Client: The target is a Rop-like family nitrogen fixation protein from Hyphomicrobiales: MSDLALLQKKVRKLQSRAGAAKMELHDLAEDLPVNWTEIEAVAWKAFEVFAELDAAKEELAALENSQ

The starting nanobody, numbered sequentially along its chain, is: QVQLQESGGGLVQPGGSLRLSCAASGFTFSDYEMYWVRQAPEKGLEWVSTINDDGDGTYYKDSVKGRFTVSRDNAKNTLYLQMNSLKPEDAAQYYCAKGSIGGFSRRDYERSRGQGTQVTVSS

Folding the sequences together gives this model.
Amino acid sequence: MSDLALLQKKVRKLQSRAGAAKMELHDLAEDLPVNWTEIEAVAWKAFEVFAELDAAKEELAALENSQ
Amino acid sequence: QVQLQESGGGLVQPGGSLRLSCAASGFTFSDYEMYWVRQAPEKGLEWVSTINDDGDGTYYKDSVKGRFTVSRDNAKNTLYLQMNSLKPEDAAQYYCAKGSIGGFSRRDYERSRGQGTQVTVSS
């Protein structure tokens, strides 16, 4: 698998993980005030995965521009 | 047109099992991640599970981990949800949904879902 193809697959997997984190955050908000003590953990999880996704997208864009 | 048709719901006792199916047509099924969501009476939509396009990435809501298994057969354009150890809180209308480029959102669910299949858990 090429470096480009590997990076594309990494981005797709991160998008799936980010989607799951996004849904957990949304569902927590719908349930408030029930489970309000989970806000920090759920938000942290979402932040971390979107940071990874953003970095991977930047890496992919840089590789695409070098070709 | 995207078409999704859920089936396999029914009445089951607590601790029982059901296997849901979602037949897909009108798009290239193997290009898209797929989702299961559910809605209990008088509650909002709740995300249950995600499976990526290849089937090698699966994700679950914490309360169903270890009990539910999402899978797909891309040759048959079909998504599955094996539900084991069912609890009364799992009773809901279950829907499958097609993802979008850039990930899935609740807004996308309302535009790309089927009619649903009812799961009832009672003694």

Consultant: All structures and outcomes here are computed rather than measured, and real binding may differ.

Client: What does the mutation D54L in the binder's CDR2 do?

Consultant: This variant is expected to be a weaker binder. D54 forms a salt bridge with the target's K9, and with leucine there the complex has no reliable predicted arrangement. Losing that charge pair may be the cost in this setting. The starting design remains the current lead.

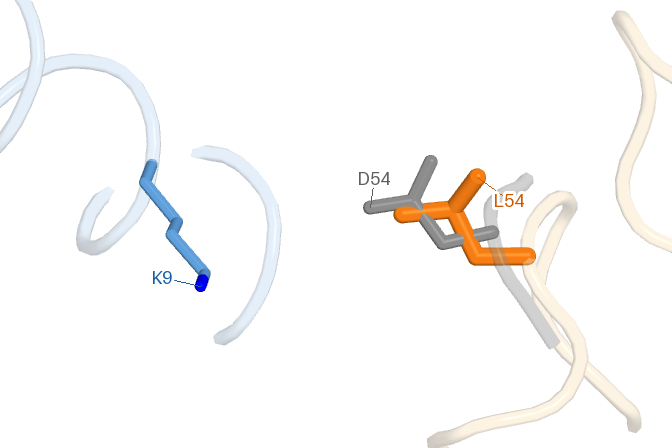
D54L beside target K9, with the old side chain in gray, the new one in orange and the target residue in blue. In every panel, a dashed line is a polar contact in that particular model; a bond that most other predictions lack is treated as absent in the text.

Client: And D56E, in the same loop?

Consultant: The score is essentially unchanged, so D56 stays. Glutamate is longer but keeps the negative charge and the salt bridge to target K9. The binder's F104 also picks up packing against target A20, with no evident benefit.

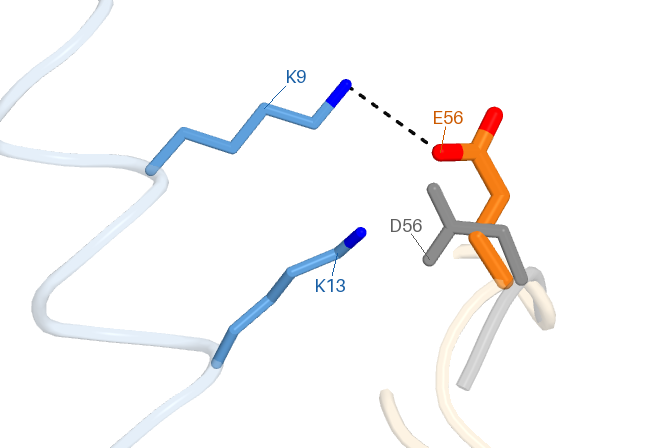
D56E with target K9 and K13.

Client: What about D53W, also in CDR2?

Consultant: It brings a predicted gain and becomes the current lead. The aspartate only grazes target R12, whereas tryptophan lies against R12 and K13. Arginine and lysine have long hydrocarbon stems, which plausibly suit a broad ring. Other binder residues engage too: D31 makes a backbone hydrogen bond to target R12, N52 a hydrogen bond to target S16, and D54 a salt bridge to target K13.

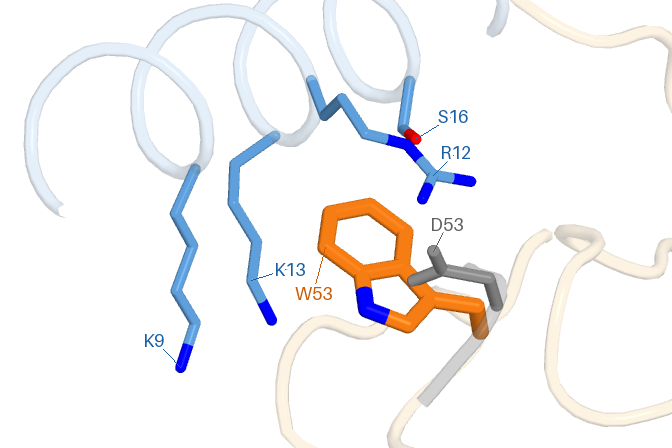
D53W with target K9, R12, K13 and S16.

Client: How does E33L in CDR1 fare?

Consultant: It is inferior by the score and is dropped. E33 both rests against the target's S16 and hydrogen-bonds to it, while the leucine variant cannot be placed with confidence. Leucine's side chain cannot accept a hydrogen bond from a serine hydroxyl, which is a likely reason.

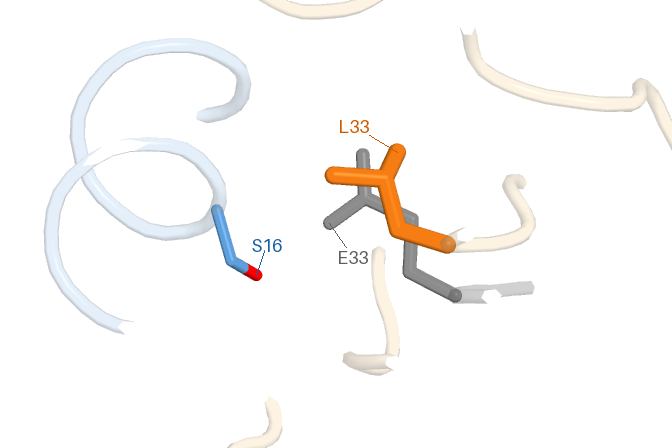
E33L with target S16.

Client: Suppose W53D in CDR2 is combined with Y109W in CDR3.

Consultant: The predicted loss is large, and neither mutation is kept. In the current lead, W53 lies against target R12 and K13, and Y109 against target M23; the variant has no dependable binding geometry. Undoing the helpful tryptophan probably contributes, but the effect of Y109W cannot be separated from it.

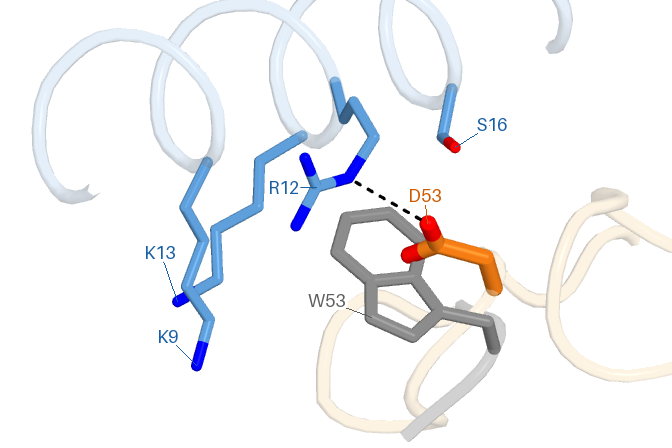
W53D with target K9, R12, K13 and S16.

Client: What happens with D56W and Y59D together, both in CDR2?

Consultant: That variant is expected to be a much weaker binder, so the current lead stands. There, D56 pairs with target K13, and Y59 covers target S16, R17 and A20. The mutations take away a charge partner and an aromatic surface at once, and the modelled docking becomes uncertain. Either or both could be responsible.

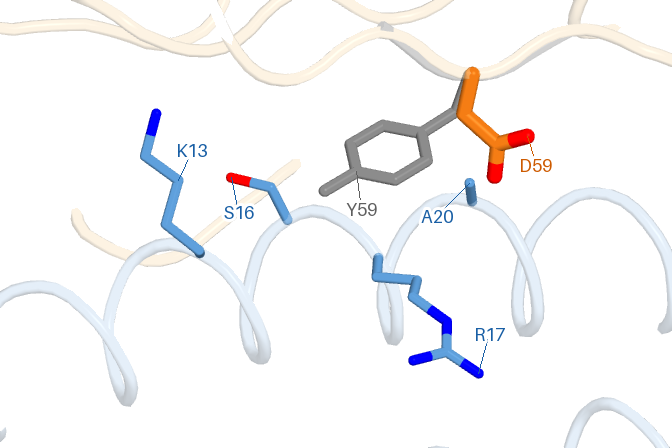
Y59D with target K13, S16, R17 and A20, the variant laid onto the earlier design's pose.

Client: What does F104I do in CDR3?

Consultant: It scores about level with the current lead and is not adopted. F104 sits against target G19 and M23 and makes a backbone hydrogen bond to target K22. Isoleucine retains the M23 contact, and the binder's G102 now supplies a backbone bond to K22. The ring therefore seems dispensable.

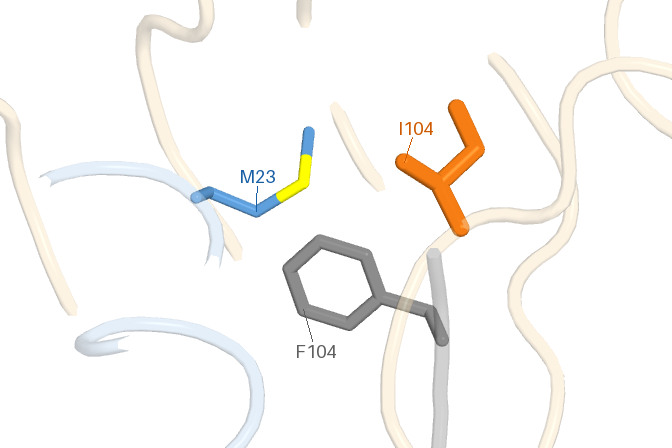
F104I with target M23, the old binder laid onto the new pose.

Client: And the CDR3 pair D108Y and Y109K?

Consultant: This variant is superior by the score, and both mutations are carried forward. D108 has no lasting contact, but tyrosine there meets target M23 and hydrogen-bonds to target D27. Position 109 gives up its own M23 contact as the lysine lies along target H26 and forms salt bridges with target D27 and E30. The binder's Y35 also reaches M23, and its D62 and I101 gain backbone hydrogen bonds to target E24 and R12, respectively. The pair appears to keep the methionine covered while matching an acidic patch, though neither mutation can be credited alone.

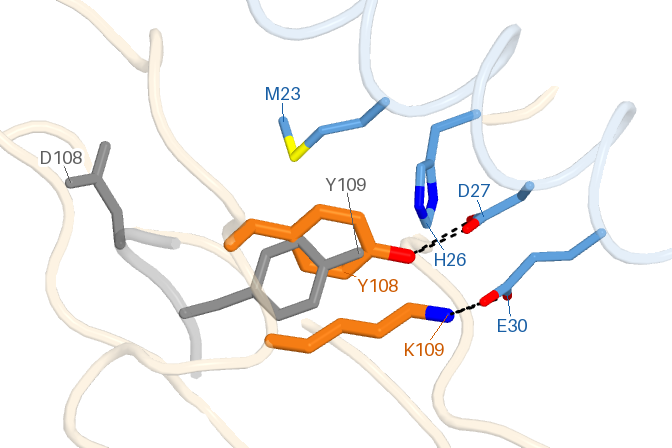
D108Y and Y109K with target M23, H26, D27 and E30.

Client: How about D31W in the binder's CDR1?

Consultant: It gives a predicted loss, so the aspartate stays. The backbone hydrogen bond to target R12 survives, but the tryptophan adds no contact. Elsewhere, binder I101 loses its backbone bond to R12, and binder E46 comes near the target's own D31, a like charge. Those changes may outweigh the relief of binder K65 moving away from target K45.

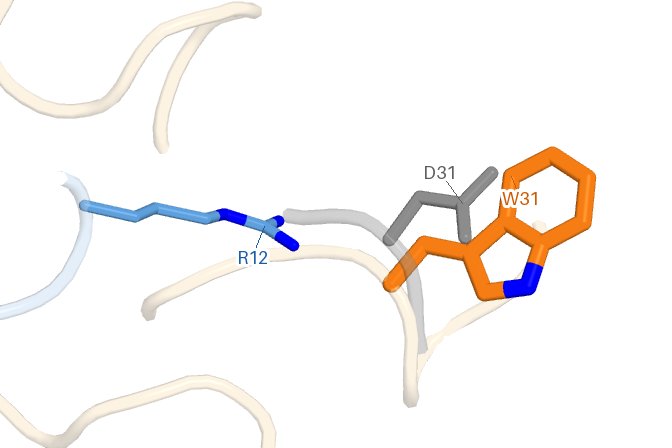
D31W with target R12.

Client: What is the result of Y59E in CDR2?

Consultant: It is far inferior by the score and is set aside. Tyrosine spans target S16, R17 and A20, and no trustworthy complex emerges with glutamate. An acid might look like a partner for R17, but this stretch of helix seems to need the ring's packing surface.

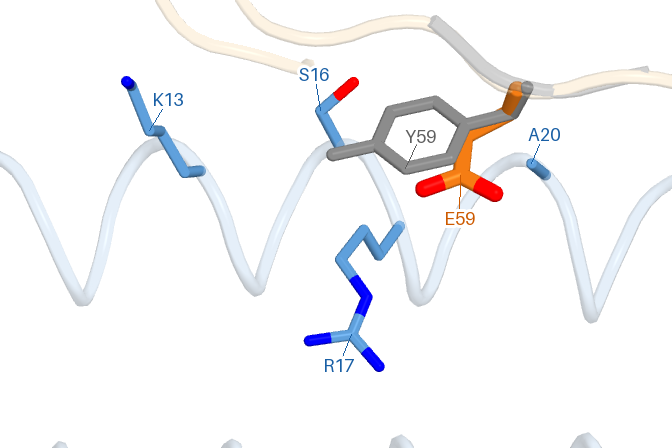
Y59E with target K13, S16, R17 and A20.

Client: And a glutamate in CDR3, F104E?

Consultant: This is expected to be a stronger binder and becomes the current lead. By this stage F104 only brushes target Q15, G19 and K22, and glutamate makes no persistent contact. Binder Y60 gains a backbone hydrogen bond to target K45, while binder K65 no longer sits near that like charge. A polar residue may suit a position with so little packing, but the local contacts do not explain the gain.

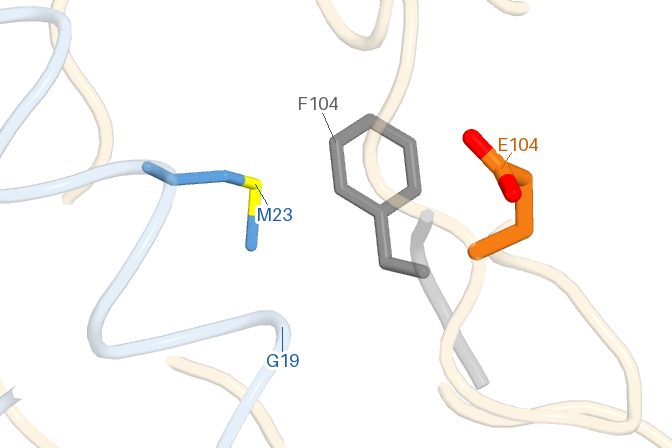
F104E with target G19 and M23.

Client: What does Y59V do in CDR2?

Consultant: A large predicted loss follows, and Y59 is retained. With valine replacing the ring that lies over target S16, R17 and A20, the binder's placement is unresolved. Hydrophobic character alone is apparently insufficient, perhaps because a short, branched side chain cannot cover the same area.

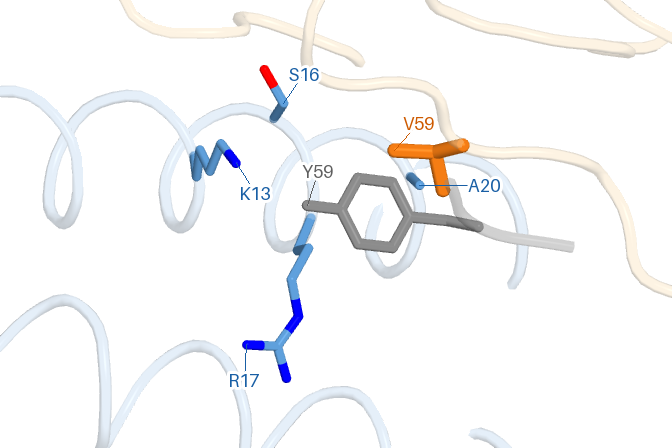
Y59V with target K13, S16, R17 and A20.

Client: How does E33D in CDR1 compare?

Consultant: It is superior by the score and joins the current lead. Aspartate preserves the hydrogen bond to target S16. Binder K109 regains packing against target H26, while the backbone bonds from binder Y60 to target K45 and from binder I101 to target R12 disappear. The shorter acid may hold the serine with less flexibility, although the contacts give no clear reason.

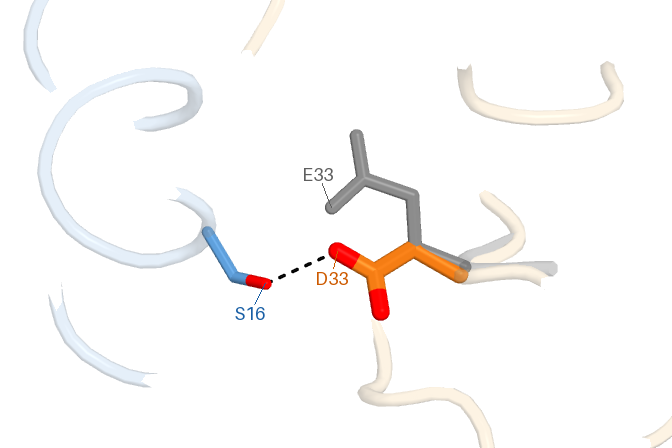
E33D with target S16.

Client: What about G103Q in CDR3?

Consultant: No real change is predicted, and the glycine stays. It lies at the fringe of target Q15, and glutamine finds no stable partner. Binder W53 adds packing against target K9 without a noticeable effect.

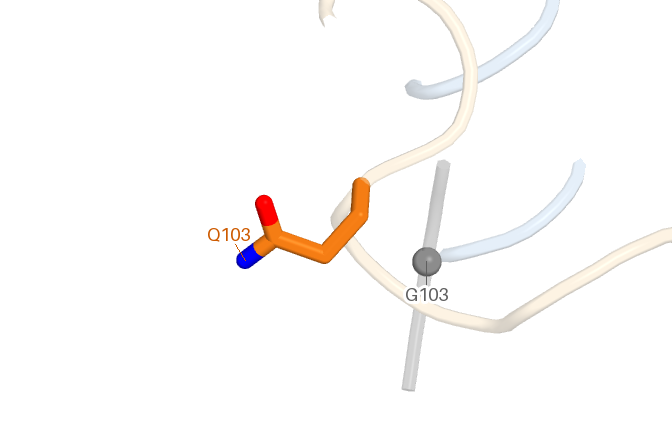
G103Q, the old binder laid onto the new pose, with no target residue close enough to be drawn.

Client: And G57E in CDR2?

Consultant: The variant is expected to be a weaker binder and is not kept. Glycine scarcely reaches target K13, whereas glutamate settles against it. However, binder N52 loses its packing with K13 and its hydrogen bond to target S16, and binder D54 loses its salt bridge to target K9. The added side chain may crowd its neighbours in the loop.

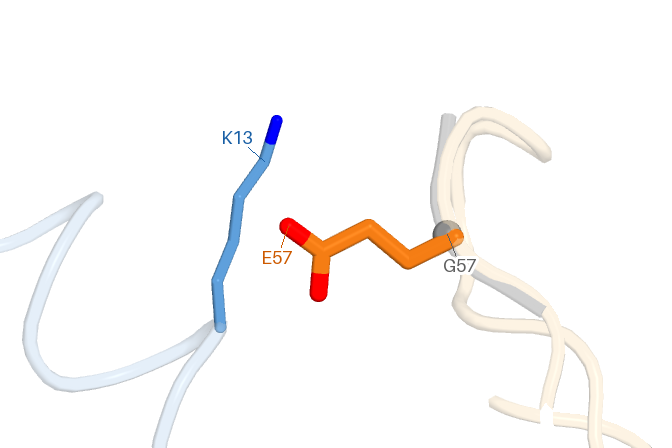
G57E with target K13.

Client: What happens with D33L in CDR1?

Consultant: By the score it is far inferior, so D33 remains. Leucine touches target S16 but cannot hydrogen-bond through its side chain. Binder Y59 takes up a bond to S16, yet binder D31, N52 and D54 lose contacts with target R12, K13 and K9, respectively. Together with E33L, this suggests that position 33 needs a polar partner for the serine.

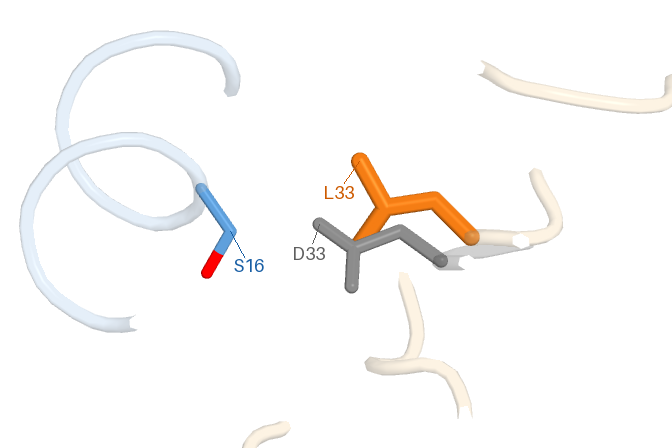
D33L with target S16.

Client: How does D54N in CDR2 fare?

Consultant: It produces a large predicted loss and is dropped. D54 forms salt bridges with target K9 and K13, while the neutral asparagine only skims K9. Binder N52 also lets go of target K13 and S16, and binder D62 loses its backbone bond to target E24. The cost could lie in these wider changes as well as at position 54.

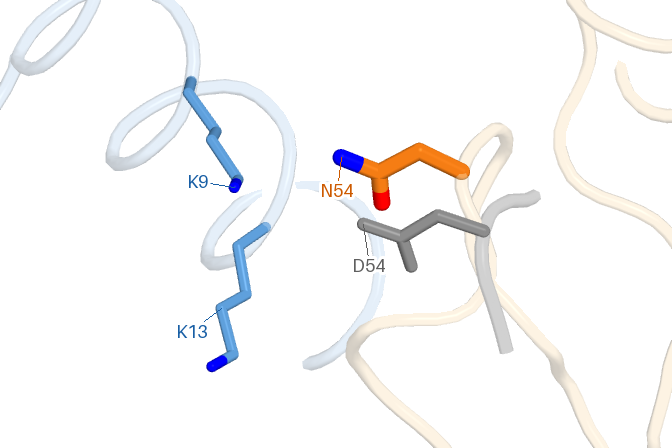
D54N with target K9 and K13.

Client: And D54L, this time on the current lead?

Consultant: Here it is expected to be a stronger binder, and it becomes the current lead. Leucine gives up the salt bridges and makes only glancing contact with target K9 and K13. Binder N52 again loses target K13 and S16, and binder Y59 lifts off S16. The contacts do not explain this gain, and lost charge alone cannot account for the D54N result. Since D54L is a predicted loss on the starting design, its effect evidently depends on the surrounding mutations.

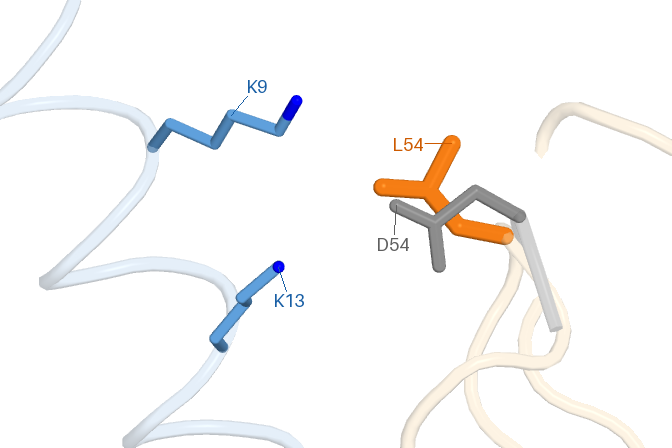
D54L with target K9 and K13.

Client: What does Y59R do in CDR2?

Consultant: It is expected to be a much weaker binder, so tyrosine stays. Y59 rests on target R17 and A20, and the arginine variant yields no convincing fit. Repulsion from R17 is possible, but the loss of the ring better fits the shared results for glutamate, valine and arginine.

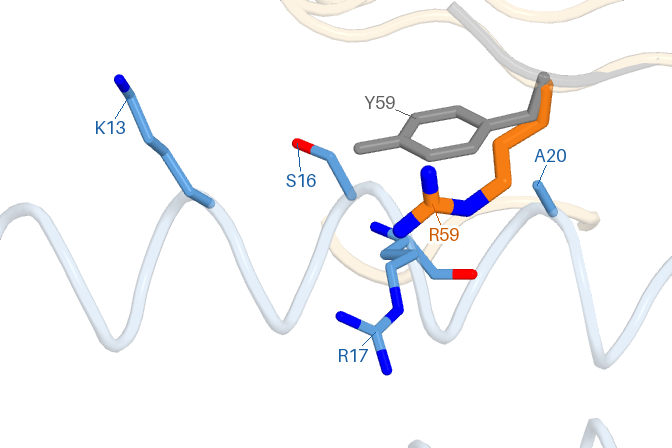
Y59R with target K13, S16, R17 and A20, the variant laid onto the earlier design's pose.

Client: Which design is best overall?

Consultant: The one carrying E33D, D53W, D54L, F104E, D108Y and Y109K. It is far superior to the start by the score, and its interface is confidently predicted. Its sequence is: QVQLQESGGGLVQPGGSLRLSCAASGFTFSDYDMYWVRQAPEKGLEWVSTINWLGDGTYYKDSVKGRFTVSRDNAKNTLYLQMNSLKPEDAAQYYCAKGSIGGESRRYKERSRGQGTQVTVSS

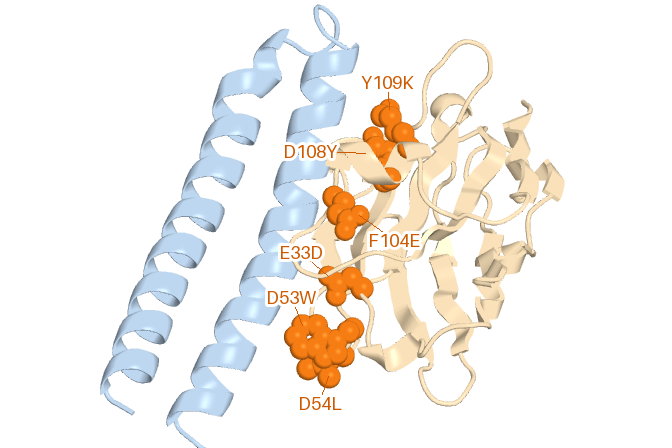
The whole final complex, with the target in pale blue, the binder in pale orange and the side chains that differ from the start as orange spheres.

Client: So what does this target want from a binder?

Consultant: The predictions favor aromatic packing along a helical face, with polar partners matched to each end. At the basic end, they favor binder W53 against target R12 and K13, and the design retains binder D56 paired with K13 and binder I101 against target R12 and Q15. In the middle, they favor an acid at binder position 33, preferably aspartate, bonding to target S16, and tyrosine at 59 over target R17 and A20. The binder's framework W47, never varied, lies across target A20, M23 and E24.

Toward the acidic end, they favor binder Y108 and K109 as a pair, the tyrosine meeting target M23 and D27 and the lysine target H26 and E30. Binder position 104 needs no ring, and glutamate is preferred there.

The binder changes to avoid are replacing Y59, or placing leucine at 33, tryptophan at 31, glutamate at 57 or asparagine at 54. Leucine at 54 is favored only in the later background, so that position needs judging alongside the rest of the design.